User: The target is a cytoplasmic protein from Pirellulaceae: MIVPHMQLRPSTLRAIVLEFVTRDGTDHSIVETRVGQILAQLSAELVELDFDDASQSCNIVLKSHR

The starting antibody Fv, numbered sequentially along each chain, is: VH: QVQLVQSGAEVKKPGSSVKVSCKASGGTFSNLGFSWVRQAPGQGLEWMGGIISVLDTINYAQKFQGRVTITADESTSTAYMELSSLRSEDTAVYYCARQETEWFAFDFWGQGTLVTVSS VL: DIQMTQSPSSLSASVGDRVTITCRASQSSYFFLNWYQQKPGKAPKLLIYAADDLASGVPSRFSGSGSGTDFTLTISSLQPEDFATYYCQQFYKLKYTFGQGTKVEIK

Predicted complex (target, then binder):
Amino acid sequence: MIVPHMQLRPSTLRAIVLEFVTRDGTDHSIVETRVGQILAQLSAELVELDFDDASQSCNIVLKSHR
Amino acid sequence: QVQLVQSGAEVKKPGSSVKVSCKASGGTFSNLGFSWVRQAPGQGLEWMGGIISVLDTINYAQKFQGRVTITADESTSTAYMELSSLRSEDTAVYYCARQETEWFAFDFWGQGTLVTVSS
Amino acid sequence: DIQMTQSPSSLSASVGDRVTITCRASQSSYFFLNWYQQKPGKAPKLLIYAADDLASGVPSRFSGSGSGTDFTLTISSLQPEDFATYYCQQFYKLKYTFGQGTKVEIK
Repeated sequence: MIVPHMQLRPSTLRAIVLEFVTRDGTDHSIVETRVGQILAQLSAELVELDFDDASQSCNIVLKSHR
Repeated sequence: QVQLVQSGAEVKKPGSSVKVSCKASGGTFSNLGFSWVRQAPGQGLEWMGGIISVLDTINYAQKFQGRVTITADESTSTAYMELSSLRSEDTAVYYCARQETEWFAFDFWGQGTLVTVSS
Repeated sequence: DIQMTQSPSSLSASVGDRVTITCRASQSSYFFLNWYQQKPGKAPKLLIYAADDLASGVPSRFSGSGSGTDFTLTISSLQPEDFATYYCQQFYKLKYTFGQGTKVEIK
């Protein structure tokens, strides 16, 4: 399910992106850089938020895959 | 504390180019994003272009596409803006501004550089 | 490119007044919606980021609100140092756009 990221509160969006970045044990020294990259990609509409009901998690996916 | 220090005022003739520098000091310079904003006398702020450092991309406002070139030298922590084919309506104060990486607001600004274009 | 329309262009107010400035964006991106204050002869100063978060050192009489395409900056009790020009700004698709500005003058 596509989540309209432009309608989310900034704190909610950041929490989603932070969870995604840290999900696979990302080194703390690169977390802020990865979060900033994804936020910029979301602003550029290169990626979008996709909620997977089965895993109850939100993923960052390329928009060109629709 | 981060400071942005810009090069001095310039007087230019129509048809020439100007290159303004912006040196960052007093902080960590990794992942620095910069933007250039101008303000003509009595007018509002106008974004010209900038470096989105987290994506290694340079973007320009449509109005300036083809006339503006933005570069940076990480080793000297200096950003540059070059505007070509100058016209009298390019007379303005030119600001550099640092982009913070979370919400891409301009949290630090240079003092401004007056560029006057006259014959 | 995004169009940003501020309203009003200017206003006159007295110390102690509640002041509201509006900004309309042609595209929604409120988590990249920022406000700046500029006094004559000086560089702009970041006031609010992400539509409603105060920048460091900004007094609590300033607040931001809005969502979608309509945003407001409110000064709950205008002070003498608040007479300035205010700009909204949006970052969308890797480009920035400023509103035209709103000049707040003493009545």

Model: All structures and effects on binding here are model predictions, and none has been measured.

User: What does VL F31N/D52E do?

Model: Predicted affinity rises, and both mutations are kept. The starting design has no reliable pose. Now VL Asn31, in CDR-L1, hydrogen-bonds to the target's backbone at His5 and Leu8 and touches its Pro10 and Leu13. VL Glu52, in CDR-L2, forms a salt bridge with target Arg9. Asparagine's amide and glutamate's longer reach may both help.

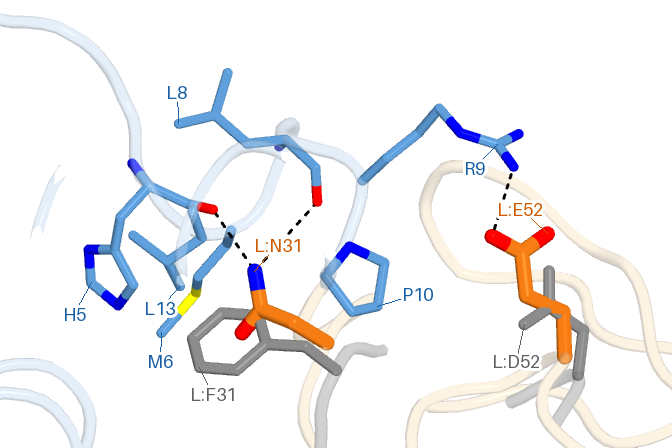
VL F31N/D52E near target His5, Leu8, Arg9 and Pro10, with old side chains gray, new ones orange and target residues blue. Each close-up shows one of several predicted models, with close polar atoms joined by dashes; a bond that most other predictions lack is treated as absent in the text.

User: What about adding VL A51L?

Model: Predicted affinity rises again, so it stays. VL Ala51 has no consistent target contact, whereas leucine reaches the nonpolar ring of target Pro10. That apparently outweighs VH Trp103 losing touch with target Leu13.

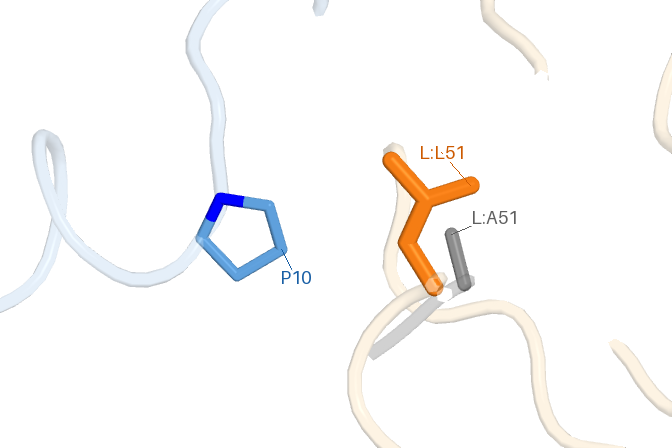
VL A51L beside target Pro10.

User: And VH L55P?

Model: Predicted affinity falls sharply, and the mutant is dropped. VH Leu55, in CDR-H2, rests against target Ala40; with proline, the model cannot place the antibody reliably. Proline may distort the loop as well as remove that contact.

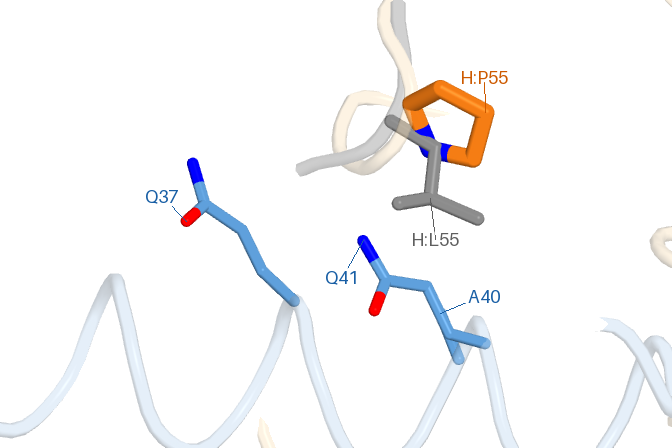
VH L55P with target Gln37, Ala40 and Gln41.

User: How does VH L55N with VL Y30H fare?

Model: There is a large fall in predicted affinity, so neither is kept. VH Leu55 covers target Ala40, and VL Tyr30 lies against target His5, Met6, Leu13, Leu42 and Ser43. The smaller, polar replacements yield no dependable pose, and either could be responsible.

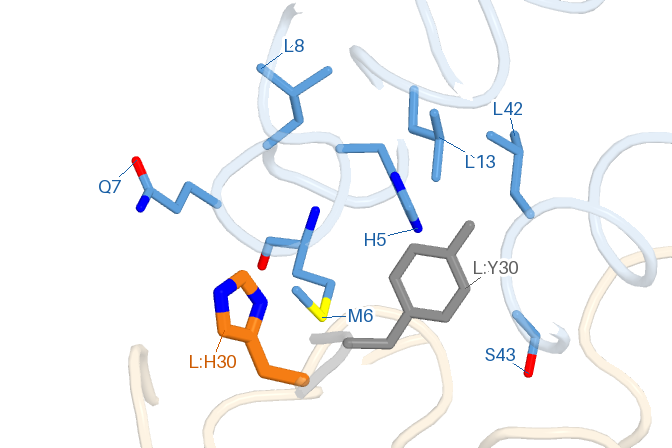
VL Y30H near target His5, Met6, Leu13, Leu42 and Ser43.

User: What happens with VH L55M/F104M and VL Y30F?

Model: Predicted affinity holds about level, and the best design so far stands. VH Met55 keeps target Ala40 and adds Gln41. VH Met104, in CDR-H3, loses phenylalanine's packing on target Gly36 and Ala40, and VL Phe30 retains only target Met6. Around target Ser43, VL Phe91 trades packing for a backbone hydrogen bond, while VL Lys93 loses one. Gains and losses may cancel.

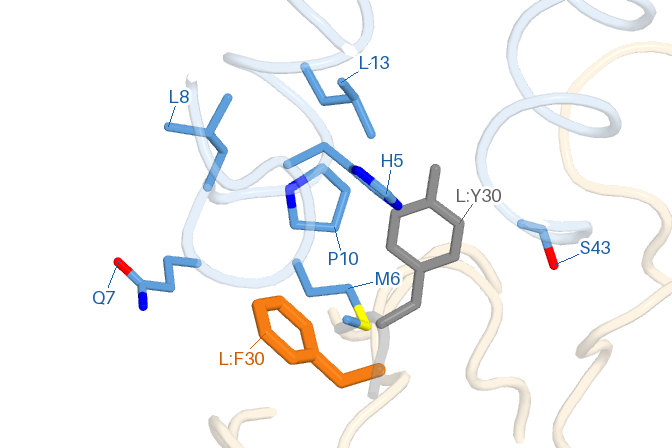
VL Y30F near target His5, Met6, Leu13 and Ser43.

User: And VH V54Y with VL F32W?

Model: Predicted affinity rises, and both carry forward. VH Tyr54 loses valine's backbone hydrogen bond to target Gln37 but extends its packing from Gly36 and Gln37 to Ala40. VL Trp32 reaches target Leu13 and Ser43, beyond the Leu39 that phenylalanine touches, and VH Trp103 regains target Leu13. Broader aromatic coverage seems to outweigh lost hydrogen bonds, including those from VL Tyr92 and Lys93 to target Glu45 and Ser43.

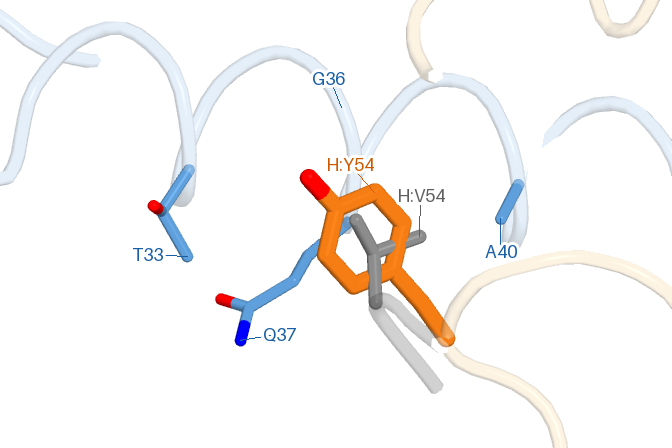
VH V54Y with target Thr33, Gly36, Gln37 and Ala40.

User: What does VL S29T/L51K do?

Model: Predicted affinity falls steeply, and the pair is discarded. VL Ser29 only grazes target Met6, VL Leu51 sits on target Pro10, and the mutant has no reliable pose. Lysine may put an unwelcome positive charge near target Arg9, though threonine could contribute too.

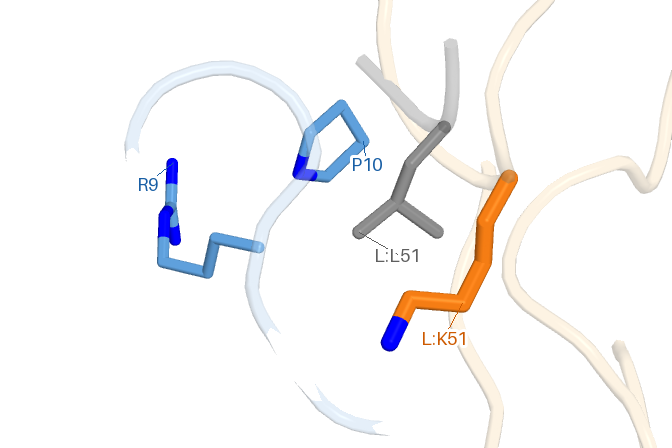
VL L51K beside target Arg9 and Pro10.

User: What about VH E102D with VL Y30I/N31F?

Model: Predicted affinity falls, so these are left out. VH Asp102 keeps glutamate's salt bridge to target Arg14 and touches Leu39, but lies near the like-charged Glu32. VL Ile30 loses target Met6. VL Phe31 touches that methionine but gives up asparagine's hydrogen bonds to the target backbone from Met6 to Leu8, plus its Pro10 contact. Any of these losses could matter.

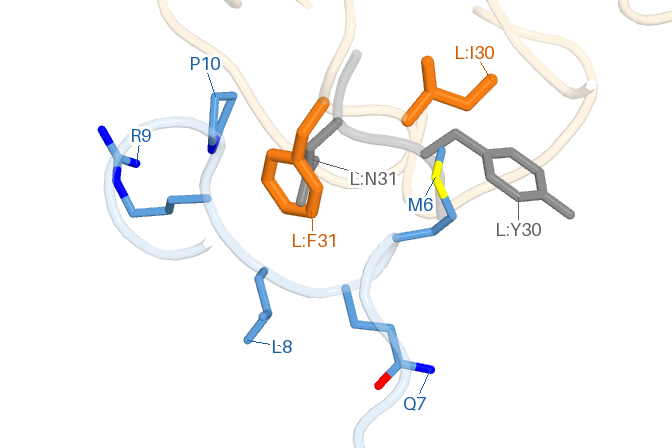
VL Y30I/N31F near target Met6, Gln7, Leu8 and Pro10.

User: And VL S29G?

Model: It raises predicted affinity and joins the best design so far. Like serine, VL Gly29 only brushes target Met6. Elsewhere, VL Tyr30 gains target His5, and VL Leu94 gains a hydrogen bond between its backbone and that of target Ser43. The benefit is probably indirect, perhaps through a more flexible CDR-L1.

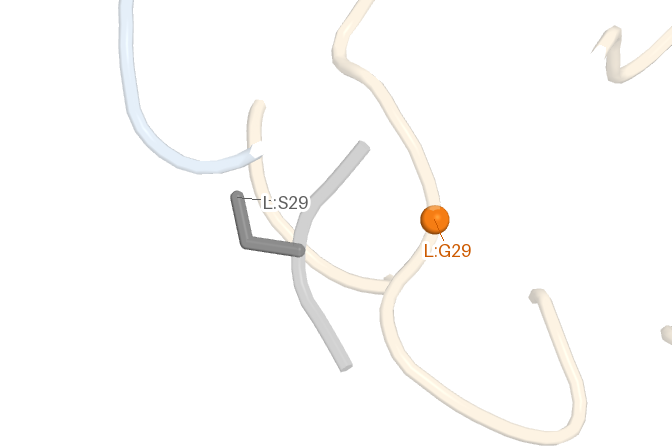
VL S29G, with the old binder overlaid on the new pose and no target residue near enough to draw.

User: How about VH Y54P with VL S28A/A50F?

Model: Predicted affinity falls a long way, and none is retained. Before the change, VH Tyr54 spans target Thr33, Gly36, Gln37 and Ala40, VL Ser28 skims target Met6, and VL Ala50 meets target Pro10. Afterward, no trustworthy pose emerges. Proline may disrupt CDR-H2, or phenylalanine may crowd target Pro10.

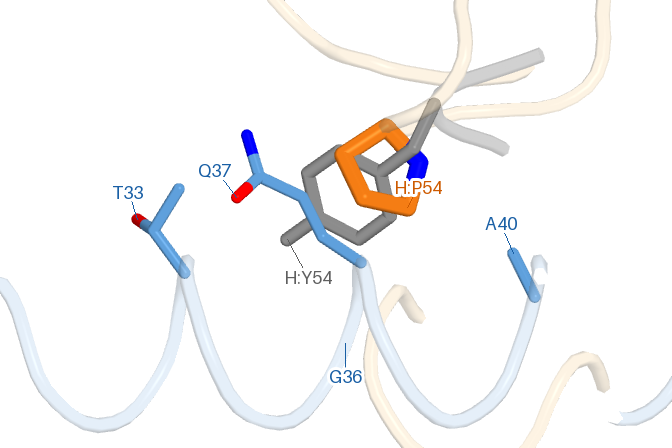
VH Y54P with target Thr33, Gly36, Gln37 and Ala40.

User: What comes of VH E102W with VL L51T/L94A?

Model: The fall in predicted affinity is large, and the mutant is set aside. VH Trp102 contacts target Arg14, Glu32, Val35 and Leu39 but cannot form the salt bridge. VL Thr51 loses target Pro10. VL Ala94 keeps its backbone bond to target Ser43 and its Ala44 contact, but stops packing against the serine. The added bulk and a new backbone bond from VL Lys93 to target Ser43 apparently cannot offset these losses.

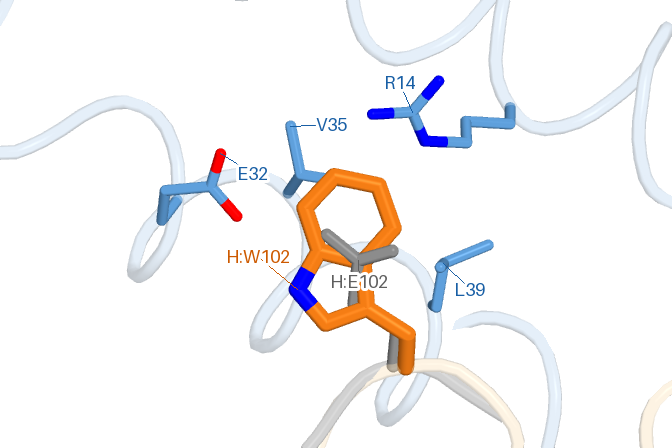
VH E102W with target Arg14, Glu32, Val35 and Leu39.

User: And VH L32Y/I52T with VL Y30S?

Model: Predicted affinity rises, and all three are kept. Neither new VH residue contacts the target consistently, and the old ones offer little. VL Ser30 retains only target Met6, shedding tyrosine's other packing and its hydrogen bonds to target Leu42, Ser43 and Glu45. VH Tyr54 also loses target Ala40, and VL Leu94 its backbone-to-backbone bond with target Ser43. However, VL Asn31 gains a backbone bond to target Met6, and VL Trp32 and Tyr92 now pack against it. Serine may let these neighbors close in, but the contacts cannot apportion credit.

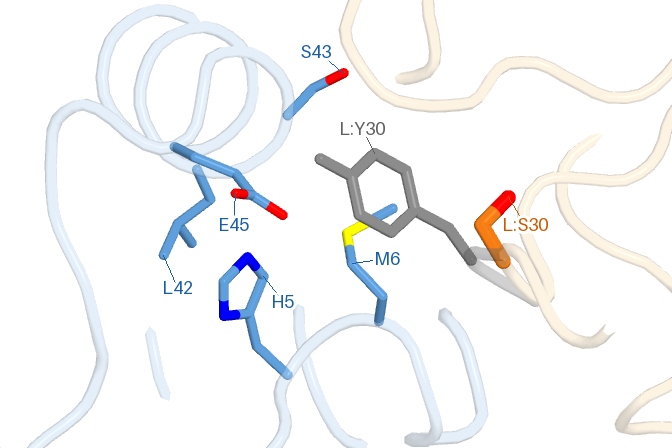
VL Y30S near target His5, Met6, Leu42, Ser43 and Glu45.

User: What does VL L94Y do?

Model: Predicted affinity falls heavily, so leucine stays. VL Leu94, in CDR-L3, lies against target Ser43 and Ala44 and hydrogen-bonds to the serine through its backbone. Tyrosine keeps only the alanine contact, suggesting that its ring fits this spot poorly.

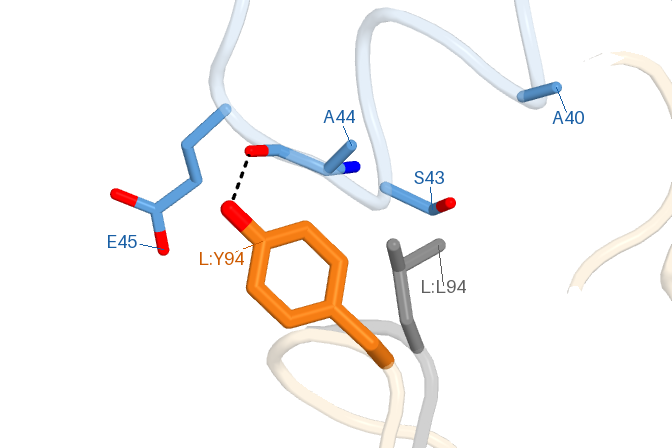
VL L94Y with target Ala40, Ser43, Ala44 and Glu45.

User: And VH Y54F?

Model: Predicted affinity is essentially unchanged, and tyrosine remains. VH Phe54 keeps target Thr33, Gly36 and Gln37 and adds Ala40, while VH Glu102 comes near the like-charged target Glu32. The hydroxyl appears dispensable.

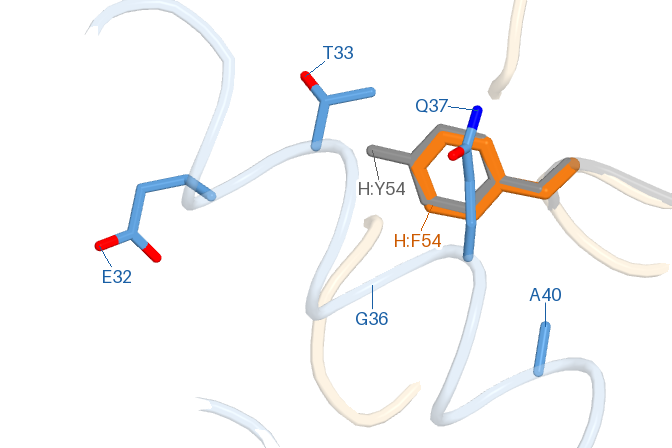
VH Y54F with target Glu32, Thr33, Gly36, Gln37 and Ala40.

User: What about VH Y54V with VL S30L/W32F?

Model: Predicted affinity falls markedly, and the mutant is dropped. VH Val54 loses target Thr33, and VL Phe32 loses target Met6. VL Leu30 adds target His5, Leu42 and Ser43, while VL Tyr92 and Lys93 gain bonds to target Glu45 and Ser43. Yet VL Asn31 loses its bonds to target Met6 and Gln7, and VH Trp103 loses target Leu13. The new contacts seem to displace more valuable ones.

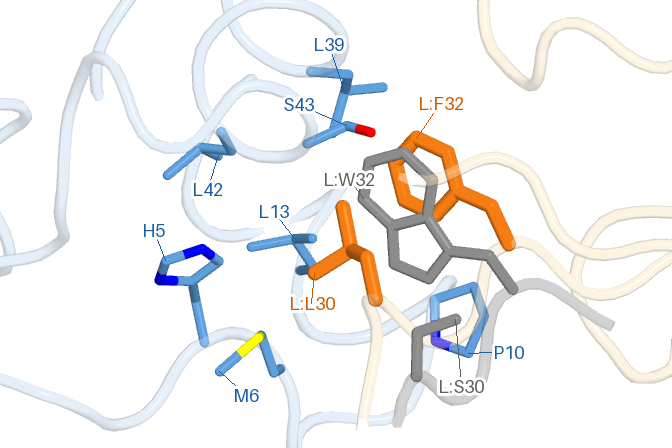
VL S30L/W32F near target His5, Met6, Leu13, Leu39, Leu42 and Ser43.

User: Which design is best overall?

Model: The one carrying VH L32Y/I52T/V54Y and VL S29G/Y30S/F31N/F32W/A51L/D52E. Its predicted affinity is far above that of the start, and its modelled interface is confident: VH: QVQLVQSGAEVKKPGSSVKVSCKASGGTFSNYGFSWVRQAPGQGLEWMGGITSYLDTINYAQKFQGRVTITADESTSTAYMELSSLRSEDTAVYYCARQETEWFAFDFWGQGTLVTVSS VL: DIQMTQSPSSLSASVGDRVTITCRASQSGSNWLNWYQQKPGKAPKLLIYALEDLASGVPSRFSGSGSGTDFTLTISSLQPEDFATYYCQQFYKLKYTFGQGTKVEIK

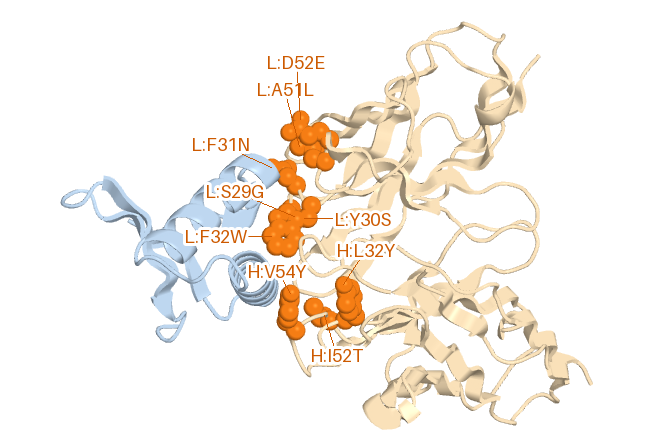
The final complex, with the target pale blue, the binder pale orange and side chains that differ from the start as orange spheres.

User: What does this target want from a binder?

Model: The predictions favor nonpolar cover for its helices: tyrosine or phenylalanine at VH 54 over target Thr33, Gly36 and Gln37, VH Leu55 on target Ala40, and VH Trp103, VH Phe104 and VL Trp32 around target Leu13 and Leu39. Leucine suits VL 51 against target Pro10 and VL 94 against target Ser43 and Ala44.

They also favor polar partners: VL Asn31 for the target backbone from Met6 to Leu8, and VL Glu52 and VH Glu102 for target Arg9 and Arg14, respectively. Small residues at VL 29 and 30 appear to help the neighboring contacts form.

The clearest things to avoid are proline at VH 55 and tyrosine at VL 94. Proline at VH 54, lysine at VL 51, phenylalanine at VL 31 and loss of the acid at VH 102 also look unfavorable, though each is seen only alongside other changes.